# Tuning a minibinder against a bacterial RidA family protein

The target is a bacterial RidA family protein: MAGQIAEDTTQDIRGQTREVLGHIDRLLAEANSDKAHLLSVQIYISDLANFEGMNAEWDAWVAPGNTPPRATVEAKLADPALLVEIVVVAAQRS

The starting design is a 63-residue minibinder: MSRDVLILPRPSYEEAEEAIRRVKAIARRYKRGRLRIEDKGIEYRPSGKTPKPYVVTVIVVQD

Predicted starting complex, target first:
Amino acid sequence: MAGQIAEDTTQDIRGQTREVLGHIDRLLAEANSDKAHLLSVQIYISDLANFEGMNAEWDAWVAPGNTPPRATVEAKLADPALLVEIVVVAAQRS
Amino acid sequence: MSRDVLILPRPSYEEAEEAIRRVKAIARRYKRGRLRIEDKGIEYRPSGKTPKPYVVTVIVVQD
């Protein structure tokens, strides 16, 4: 699945992360999957200062009992206003 | 229990050490549960003509 970013980049880190997770929910459903079937997660944040806000939204969103392997890299994103980008891999529901 | 690998490239060894201190400070003040860290140190990775060849790796585990 392609990396997901926020469309409204005027939001703070929590807003952008929440929007990105919403995109992921929609794309997973379209692919006959859901967040309980995540296999791996790659997160890019623009600055370490955004880690706590990103992680707060992630923790509120992640499926109980299914915590996929996650890696978070600090990196410049395509636009300075982008604070977070998330790439997921998931299995289809059986 | 969640586990994350946190990767923080930096342009100098001193800034990489600062990044480690920042992660430890985040862990101490984290309010959504217990956050443990395992500092894996600083590696020098100059490939690709990167401006940030000093790479900090930290394992972050959340209870």
């Amino acid at each position: 699945m392609a990396g997901q970013i926020a469309e409204d980049t005027t939001q703070d880190i929590r807003g952008q992360t929440r929007e990105v997770l919403g995109h992921i929910d929609r794309l997973l459903a379209e692919a006959n999957s859901d967040k309980a079937h995540l296999l791996s997660v790659q997160i890019y944040i623009s600055d370490l200062a955004n880690f706590e806000g990103m992680n707060a939204e992630w923790d509120a969103w992640v499926a109980p009992g299914n915590t996929p392997p996650r890696a978070t890299v600090e990196a410049k994103l395509a636009d300075p206003a982008l604070l977070v980008e998330i790439v997921v891999v998931a299995a289809q529901r059986s | 229990m969640s586990r994350d690998v946190l990767i923080l490239p930096r342009p100098s060894y001193e800034e990489a050490e600062e990044a480690i201190r920042r992660v430890k400070a985040i862990a101490r003040r984290y309010k959504r549960g217990r956050l443990r860290i395992e500092d894996k140190g600083i590696e020098y990775r100059p490939s690709g003509k990167t401006p940030k060849p000093y790479v900090v790796t930290v394992i972050v585990v959340q209870d």

Every structure and binding effect described here is computed rather than measured.

## The binder's first strand and its surroundings

The first trial makes two swaps in the binder, R3F and R29K. Arg3, on the first strand, only grazes target Arg70, while Arg29, on the helix, forms a salt bridge with target Glu52. Predicted binding strength is lower than for the starting design, which remains the baseline (the best design so far).

Phe3 still grazes target Arg70 and Lys29 keeps the salt bridge. The losses appear elsewhere: binder Asp4 comes off target Ala71, and binder Gln62 loses its hydrogen bonds to target Asn55 and Asp59. These indirect changes may explain the drop, but neither swap can be singled out.

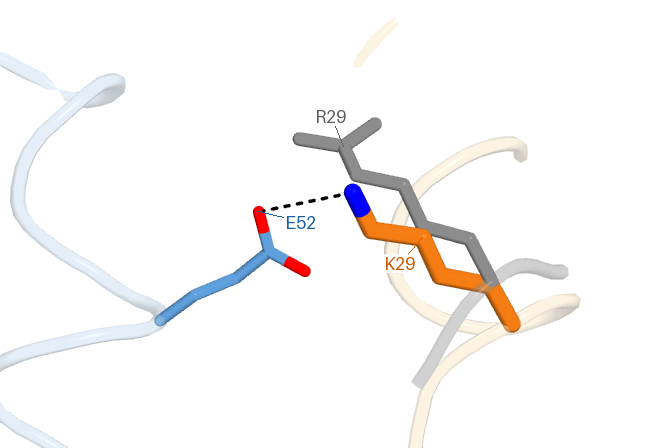
R29K beside target Glu52, with the old side chain in gray, the new one in orange and the target residue in blue. Each close-up shows one of several predicted models, with close polar atoms joined by dashes; the description keeps to bonds found in a majority of the models.

Next is V5T. Binder Val5 pairs its backbone with those of target Arg70 and Thr72, as in a β-sheet, and rests against target Ala71. Applied to the baseline, the swap is predicted to be binding-neutral, and it is not kept. Thr5 makes the same contacts, probably because threonine shares valine's β-branched shape and suits a strand.

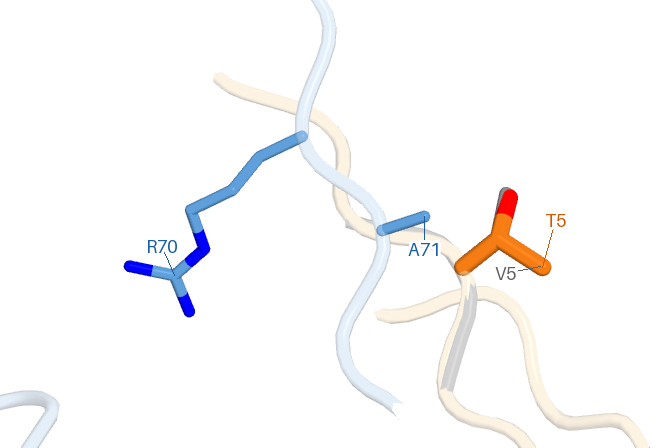
V5T with target Arg70 and Ala71.

Further along the strand, P9F replaces a proline that lies against target Glu74. The modelled complex is no tighter or weaker, so Pro9 stays. The phenylalanine only brushes target Val73 and Glu74, and a few contacts shift elsewhere. The large ring seems to find little surface to cover here.

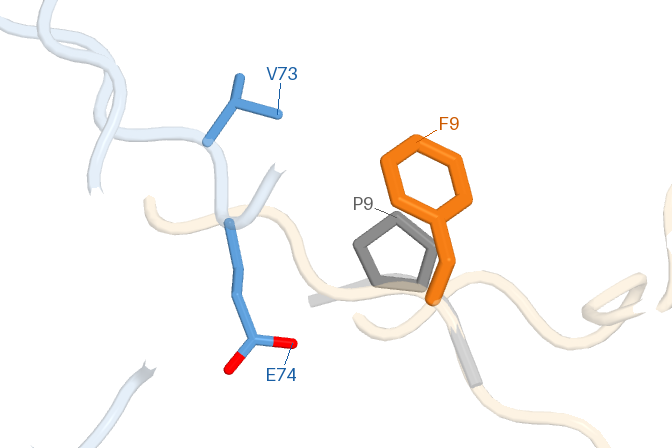
P9F with target Val73 and Glu74.

The next trial combines V5T with L35M. Val5 has the strand contacts described above, while Leu35, on the binder's second strand, has no lasting contact with the target. By the model's reckoning this variant is a stronger binder, and both swaps enter the baseline.

Thr5 again reproduces valine's contacts, and Met35 just reaches target Phe51 and Asn55. Since V5T alone is neutral, the long, flexible methionine is the likelier source of the gain. Its contact is light, though, and the swaps could depend on each other.

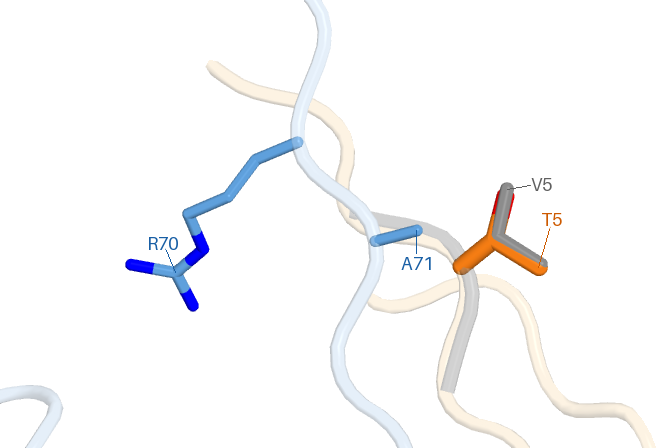
V5T, made here alongside L35M, with target Arg70 and Ala71.

## The face opposite the target's helical residues

Y30E changes a binder loop residue that leans on target Glu52 and hydrogen-bonds to target Asn55 and Asp59. Predicted affinity is on par with the baseline, which keeps Tyr30. Glu30 makes no persistent contact, and binder Gln62 also loses its bond to target Asp59. The tyrosine's contacts apparently contribute little overall, perhaps because water can satisfy these polar groups about as well.

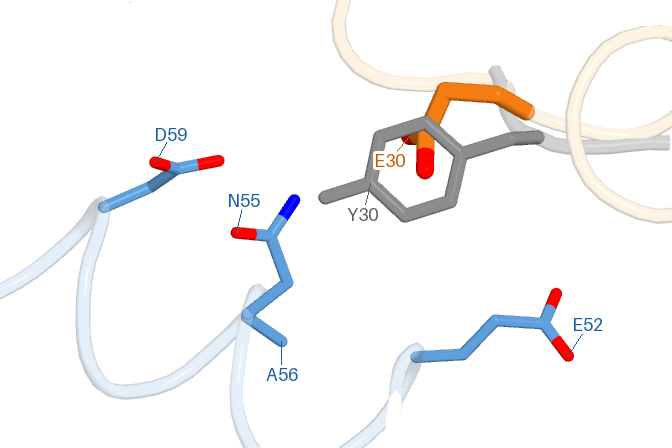
Y30E with target Glu52, Asn55, Ala56 and Asp59.

I26N and Y30V then change the same tyrosine together with binder Ile26, a helix residue that sits against target Leu48 and Glu52. Computed binding strength is far lower than for the baseline, and the pair is dropped.

Both new side chains merely skim target Glu52. Binder Gln62 loses its hydrogen bonds to the target, and binder Asp4 leaves target Ala71. Because Y30E is tolerated, suspicion falls on placing a polar amide where isoleucine met the target's nonpolar Leu48. A cost from valine at position 30 cannot be excluded.

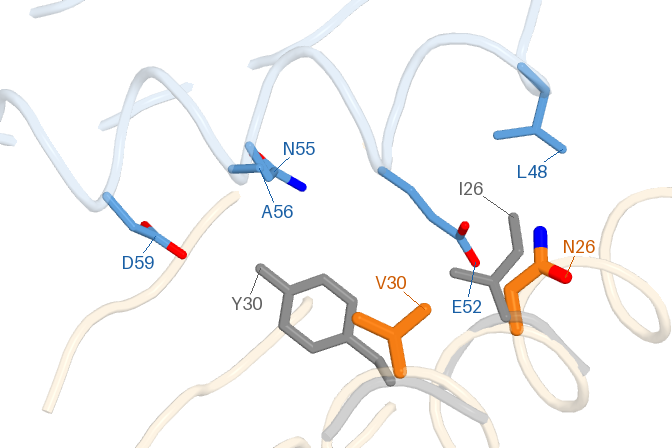
Y30V and I26N with target Leu48, Glu52, Asn55, Ala56 and Asp59.

On the binder's third strand, V60Q replaces a valine that contacts target Phe51 in the current baseline. The swap is predicted to strongly disfavor binding, so Val60 stays. Gln60 hardly reaches the ring, and the binder adopts a different pose. A longer, polar side chain probably fits poorly beside this aromatic surface, and it may also disturb the binder's own packing.

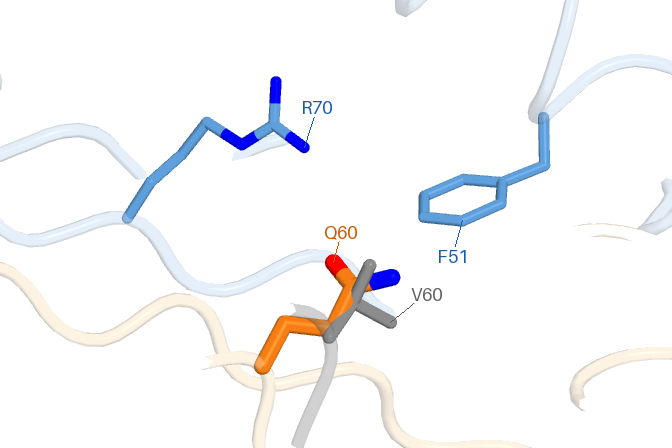
V60Q with target Phe51 and Arg70.

R22K alters a binder helix residue that forms a salt bridge with target Asp47 and lies against target Leu48. With lysine introduced, the predicted complex is about as tight as before, and the baseline is unchanged. Lys22 keeps the leucine contact but loses the bridge. That suggests this particular ion pair is dispensable, at least while a long, positively charged side chain remains.

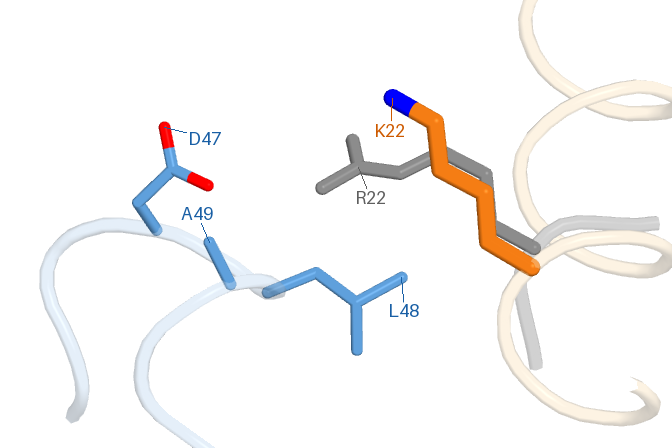
R22K with target Asp47, Leu48 and Ala49.

## Polar contacts around the strand and helix

D4N removes a charge from the binder's first strand. Asp4 forms a salt bridge with target Arg70, rests against target Arg70 and Ala71, and hydrogen-bonds to the backbone of target Ala71 and Thr72 and to the latter's side chain. The model rates the variant a stronger binder, and Asn4 joins the baseline.

Asn4 keeps only the packing against target Arg70 and a hydrogen bond to target Thr72, but the surrounding interface rearranges. Binder Arg3 now pairs its backbone with target Arg70, binder Gln62 hydrogen-bonds to that same arginine, and binder Ile26 reaches target Phe51. In exchange, binder Thr5 comes off target Ala71, and binder Leu8 and Pro9 come off target Glu74. A plausible reading is that the neutral amide allows longer strand pairing and a better-seated helix, which together outweigh the salt bridge.

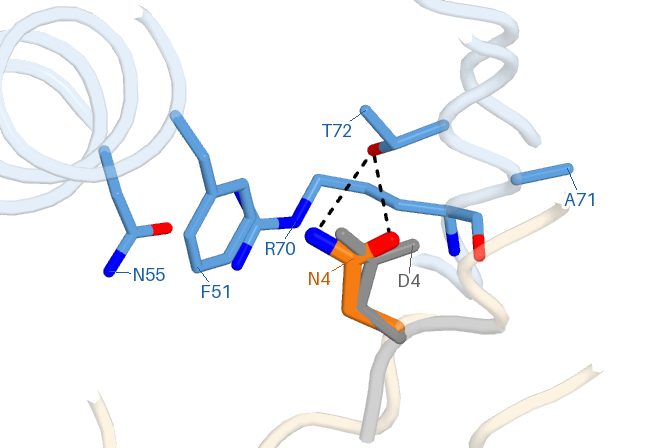
D4N with target Phe51, Asn55, Arg70, Ala71 and Thr72.

R22F returns to the binder arginine that engages target Asp47 and Leu48. The result is a predicted loss of affinity, so Arg22 stays. Phe22 lies against target Leu48 and Ala49 with no salt bridge. Among other shifts, binder Met35 leaves target Phe51 and binder Gln62 releases target Arg70.

Lysine also loses the bridge and does so without penalty, so the bridge alone is an unlikely explanation. The rigid ring may nudge the binder out of place, or a positive charge may help near target Asp47 even without direct pairing.

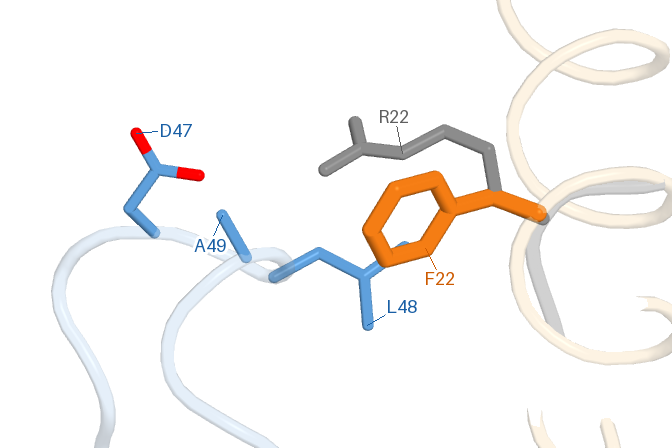
R22F with target Asp47, Leu48 and Ala49.

M1Q and G41S come as a pair. Binder Met1 hydrogen-bonds through its backbone to target Thr67, and binder Gly41, on the second strand, has no regular partner on the target. Predicted binding strength is level with the baseline, and neither swap is kept. Gln1 makes the same backbone bond, which needs no particular side chain, and Ser41 picks up no lasting contact.

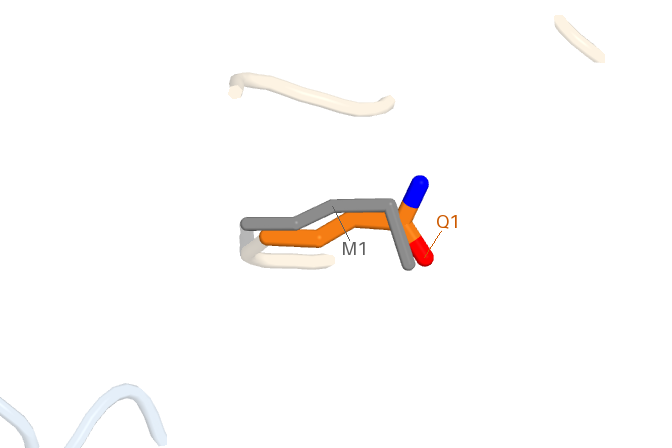
M1Q, with no target residue close enough to be drawn.

The next trial couples N4D with I7V. Binder Asn4 touches target Arg70 and Thr72, while binder Ile7 pairs its backbone with target Thr72 and Glu74 and rests on target Val73. Applied to the baseline, the swaps disfavor binding in the model and are discarded.

Val7 keeps the contacts of isoleucine. Asp4 recovers its salt bridge and backbone bonds, but binder Arg3 and Gln62 lose their bonds to target Arg70, and binder Ile26 leaves target Phe51. This largely mirrors the D4N trial, so the aspartate is the likely cause, although the smaller valine may contribute.

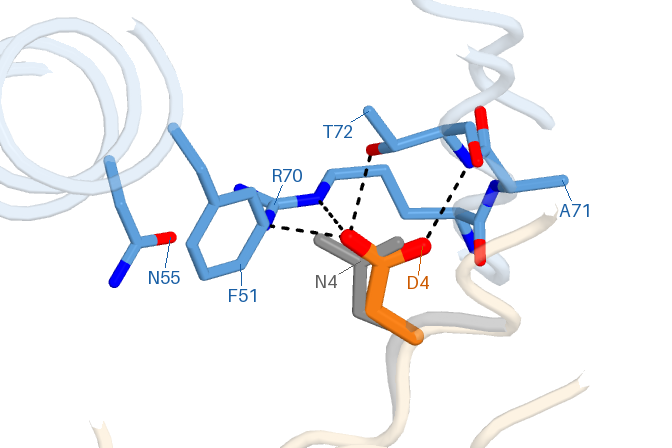
N4D with target Phe51, Asn55, Arg70, Ala71 and Thr72.

I7K and Q62R change that same isoleucine along with binder Gln62, a third-strand residue that hydrogen-bonds to target Asn55, Asp59 and Arg70. With both introduced, the modelled complex is much weaker, and the baseline stands.

Lys7 keeps the backbone pairing but loses target Val73. Arg62 gains a salt bridge to target Asp59, yet brings its positive charge close to target Arg70. The binder's first three residues also lose their contacts with target Thr67 and Arg70. Charge repulsion and lost nonpolar packing are both plausible causes, and this trial cannot separate them.

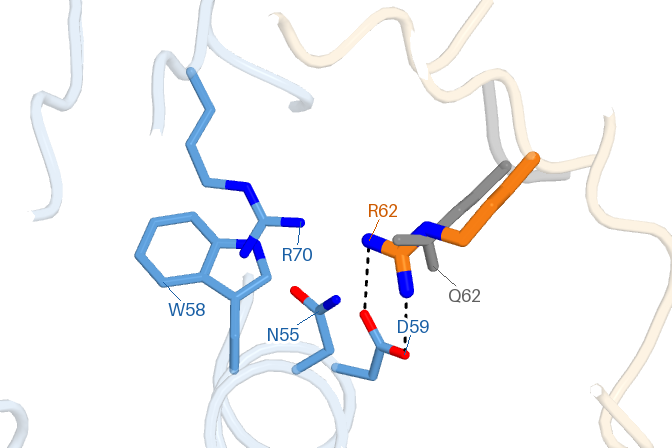
Q62R with target Asn55, Trp58, Asp59 and Arg70.

## The binder helix over target Leu48 and Phe51

T5I is tried together with I26A. Binder Thr5 pairs its backbone with target Arg70 and Thr72, and binder Ile26 now spans target Leu48, Phe51 and Glu52. By the model's reckoning the variant is a weaker binder, and it is set aside. Ile5 preserves the pairing, whereas Ala26 reaches only target Glu52. The likely cost is that a methyl group is too short to cover the target's leucine and phenylalanine.

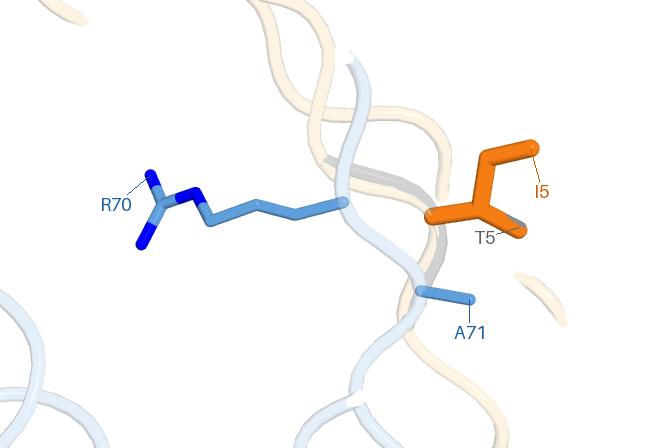
T5I with target Arg70 and Ala71.

V23N and I26N replace residues on neighboring turns of the binder helix. Both touch target Leu48, and Ile26 also meets target Phe51 and Glu52. The variant shows a large predicted loss of affinity and is not kept. The model cannot place this binder reliably, so there are no new contacts to interpret. General chemistry suggests that amides are costly to bury against a nonpolar patch that offers no hydrogen-bond partners.

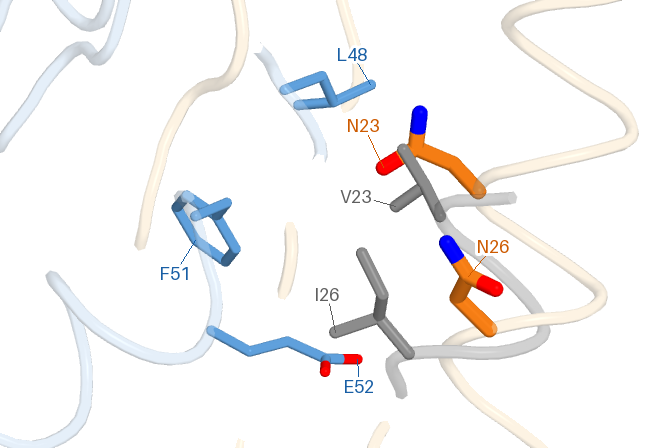
I26N and V23N with target Leu48, Phe51 and Glu52.

I26F and R29K change the same isoleucine and the binder arginine that bridges to target Glu52. Computed binding strength is lower than for the baseline, so both original residues stay.

Lys29 keeps the bridge. Phe26 touches target Phe51 and Glu52 but misses target Leu48. Binder Ser2, Tyr30 and Met35 also lose contacts with target Thr67, Asn55 and Phe51, respectively. Shape may therefore matter at position 26 as well as hydrophobicity, although R29K is also part of the weaker variant in the first trial and could share the blame.

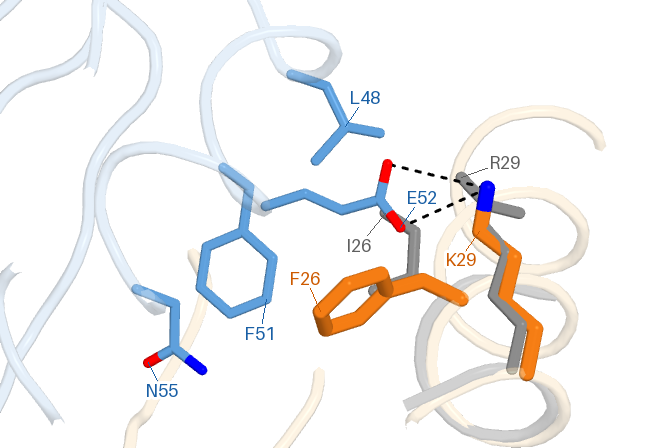
I26F and R29K with target Leu48, Phe51, Glu52 and Asn55.

T5K and I26T revisit the binder's backbone-paired threonine and the isoleucine over target Leu48, Phe51 and Glu52. Together they are predicted to strongly disfavor binding, and neither is carried forward.

Lys5 keeps the pairing and adds contact with target Ala71, but Thr26 retains only target Glu52. Despite some new contacts elsewhere, binder Met35 leaves target Phe51, and binder Arg3 and Gln62 lose their bonds to target Arg70. Threonine is branched like isoleucine but is probably too small and polar for this patch. The lysine's share of the loss is unknown.

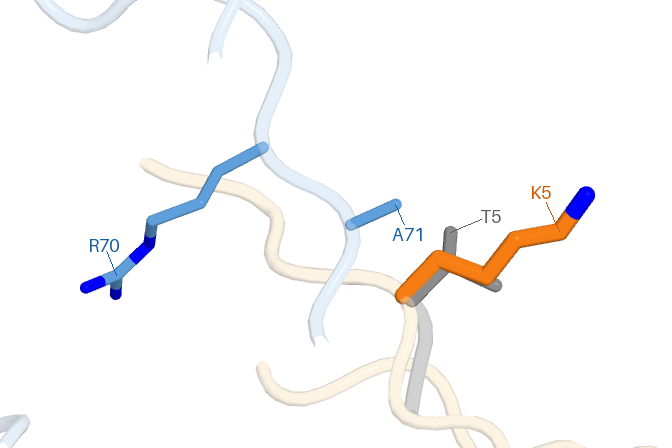
T5K with target Arg70 and Ala71.

## What the target's surface favors

The best design overall carries D4N, V5T and L35M, and is predicted to bind far better than the starting design: MSRNTLILPRPSYEEAEEAIRRVKAIARRYKRGRMRIEDKGIEYRPSGKTPKPYVVTVIVVQD

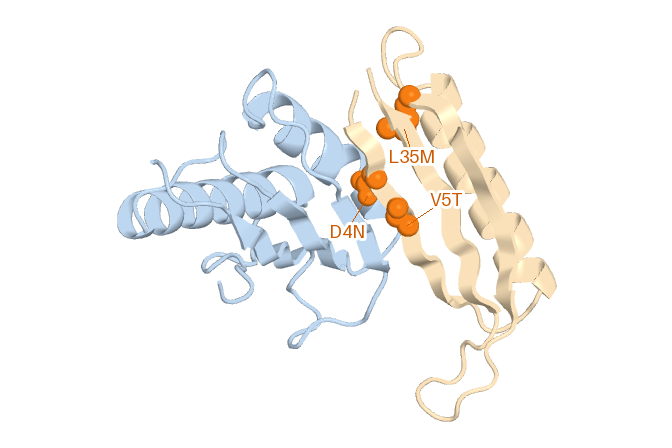
The whole final complex, with the target in pale blue, the binder in pale orange and the side chains that differ from the start as orange spheres.

The predictions favor a binder strand whose backbone, at positions 3, 5 and 7, pairs with target Arg70, Thr72 and Glu74. Valine and threonine both suit position 5, and the best design keeps a nonpolar Ile7 against target Val73. At position 4, neutral asparagine is preferred to aspartate, even though aspartate offers a salt bridge.

They also favor nonpolar cover for target Leu48 and Phe51, supplied by binder Leu6, Leu8, Val23, Ile26 and Met35, with Val60 close by. Every variant that replaces Ile26 has weaker predicted binding, although each carries a second swap. Variants with polar residues at positions 23, 26 or 60 are among the poorest, so medium-sized aliphatic side chains look safest there.

Around that patch, the predictions favor arginine or lysine over phenylalanine at binder position 22. The best design also keeps Arg29 opposite target Glu52 and a neutral Gln62 between target Asp59 and Arg70. Binder positions 1, 9, 30 and 41 each tolerate at least one swap. The changes to avoid, on this computed evidence, are polar groups on the nonpolar patch, a much smaller or bulkier residue at position 26, and probably a positive charge at position 62 beside target Arg70.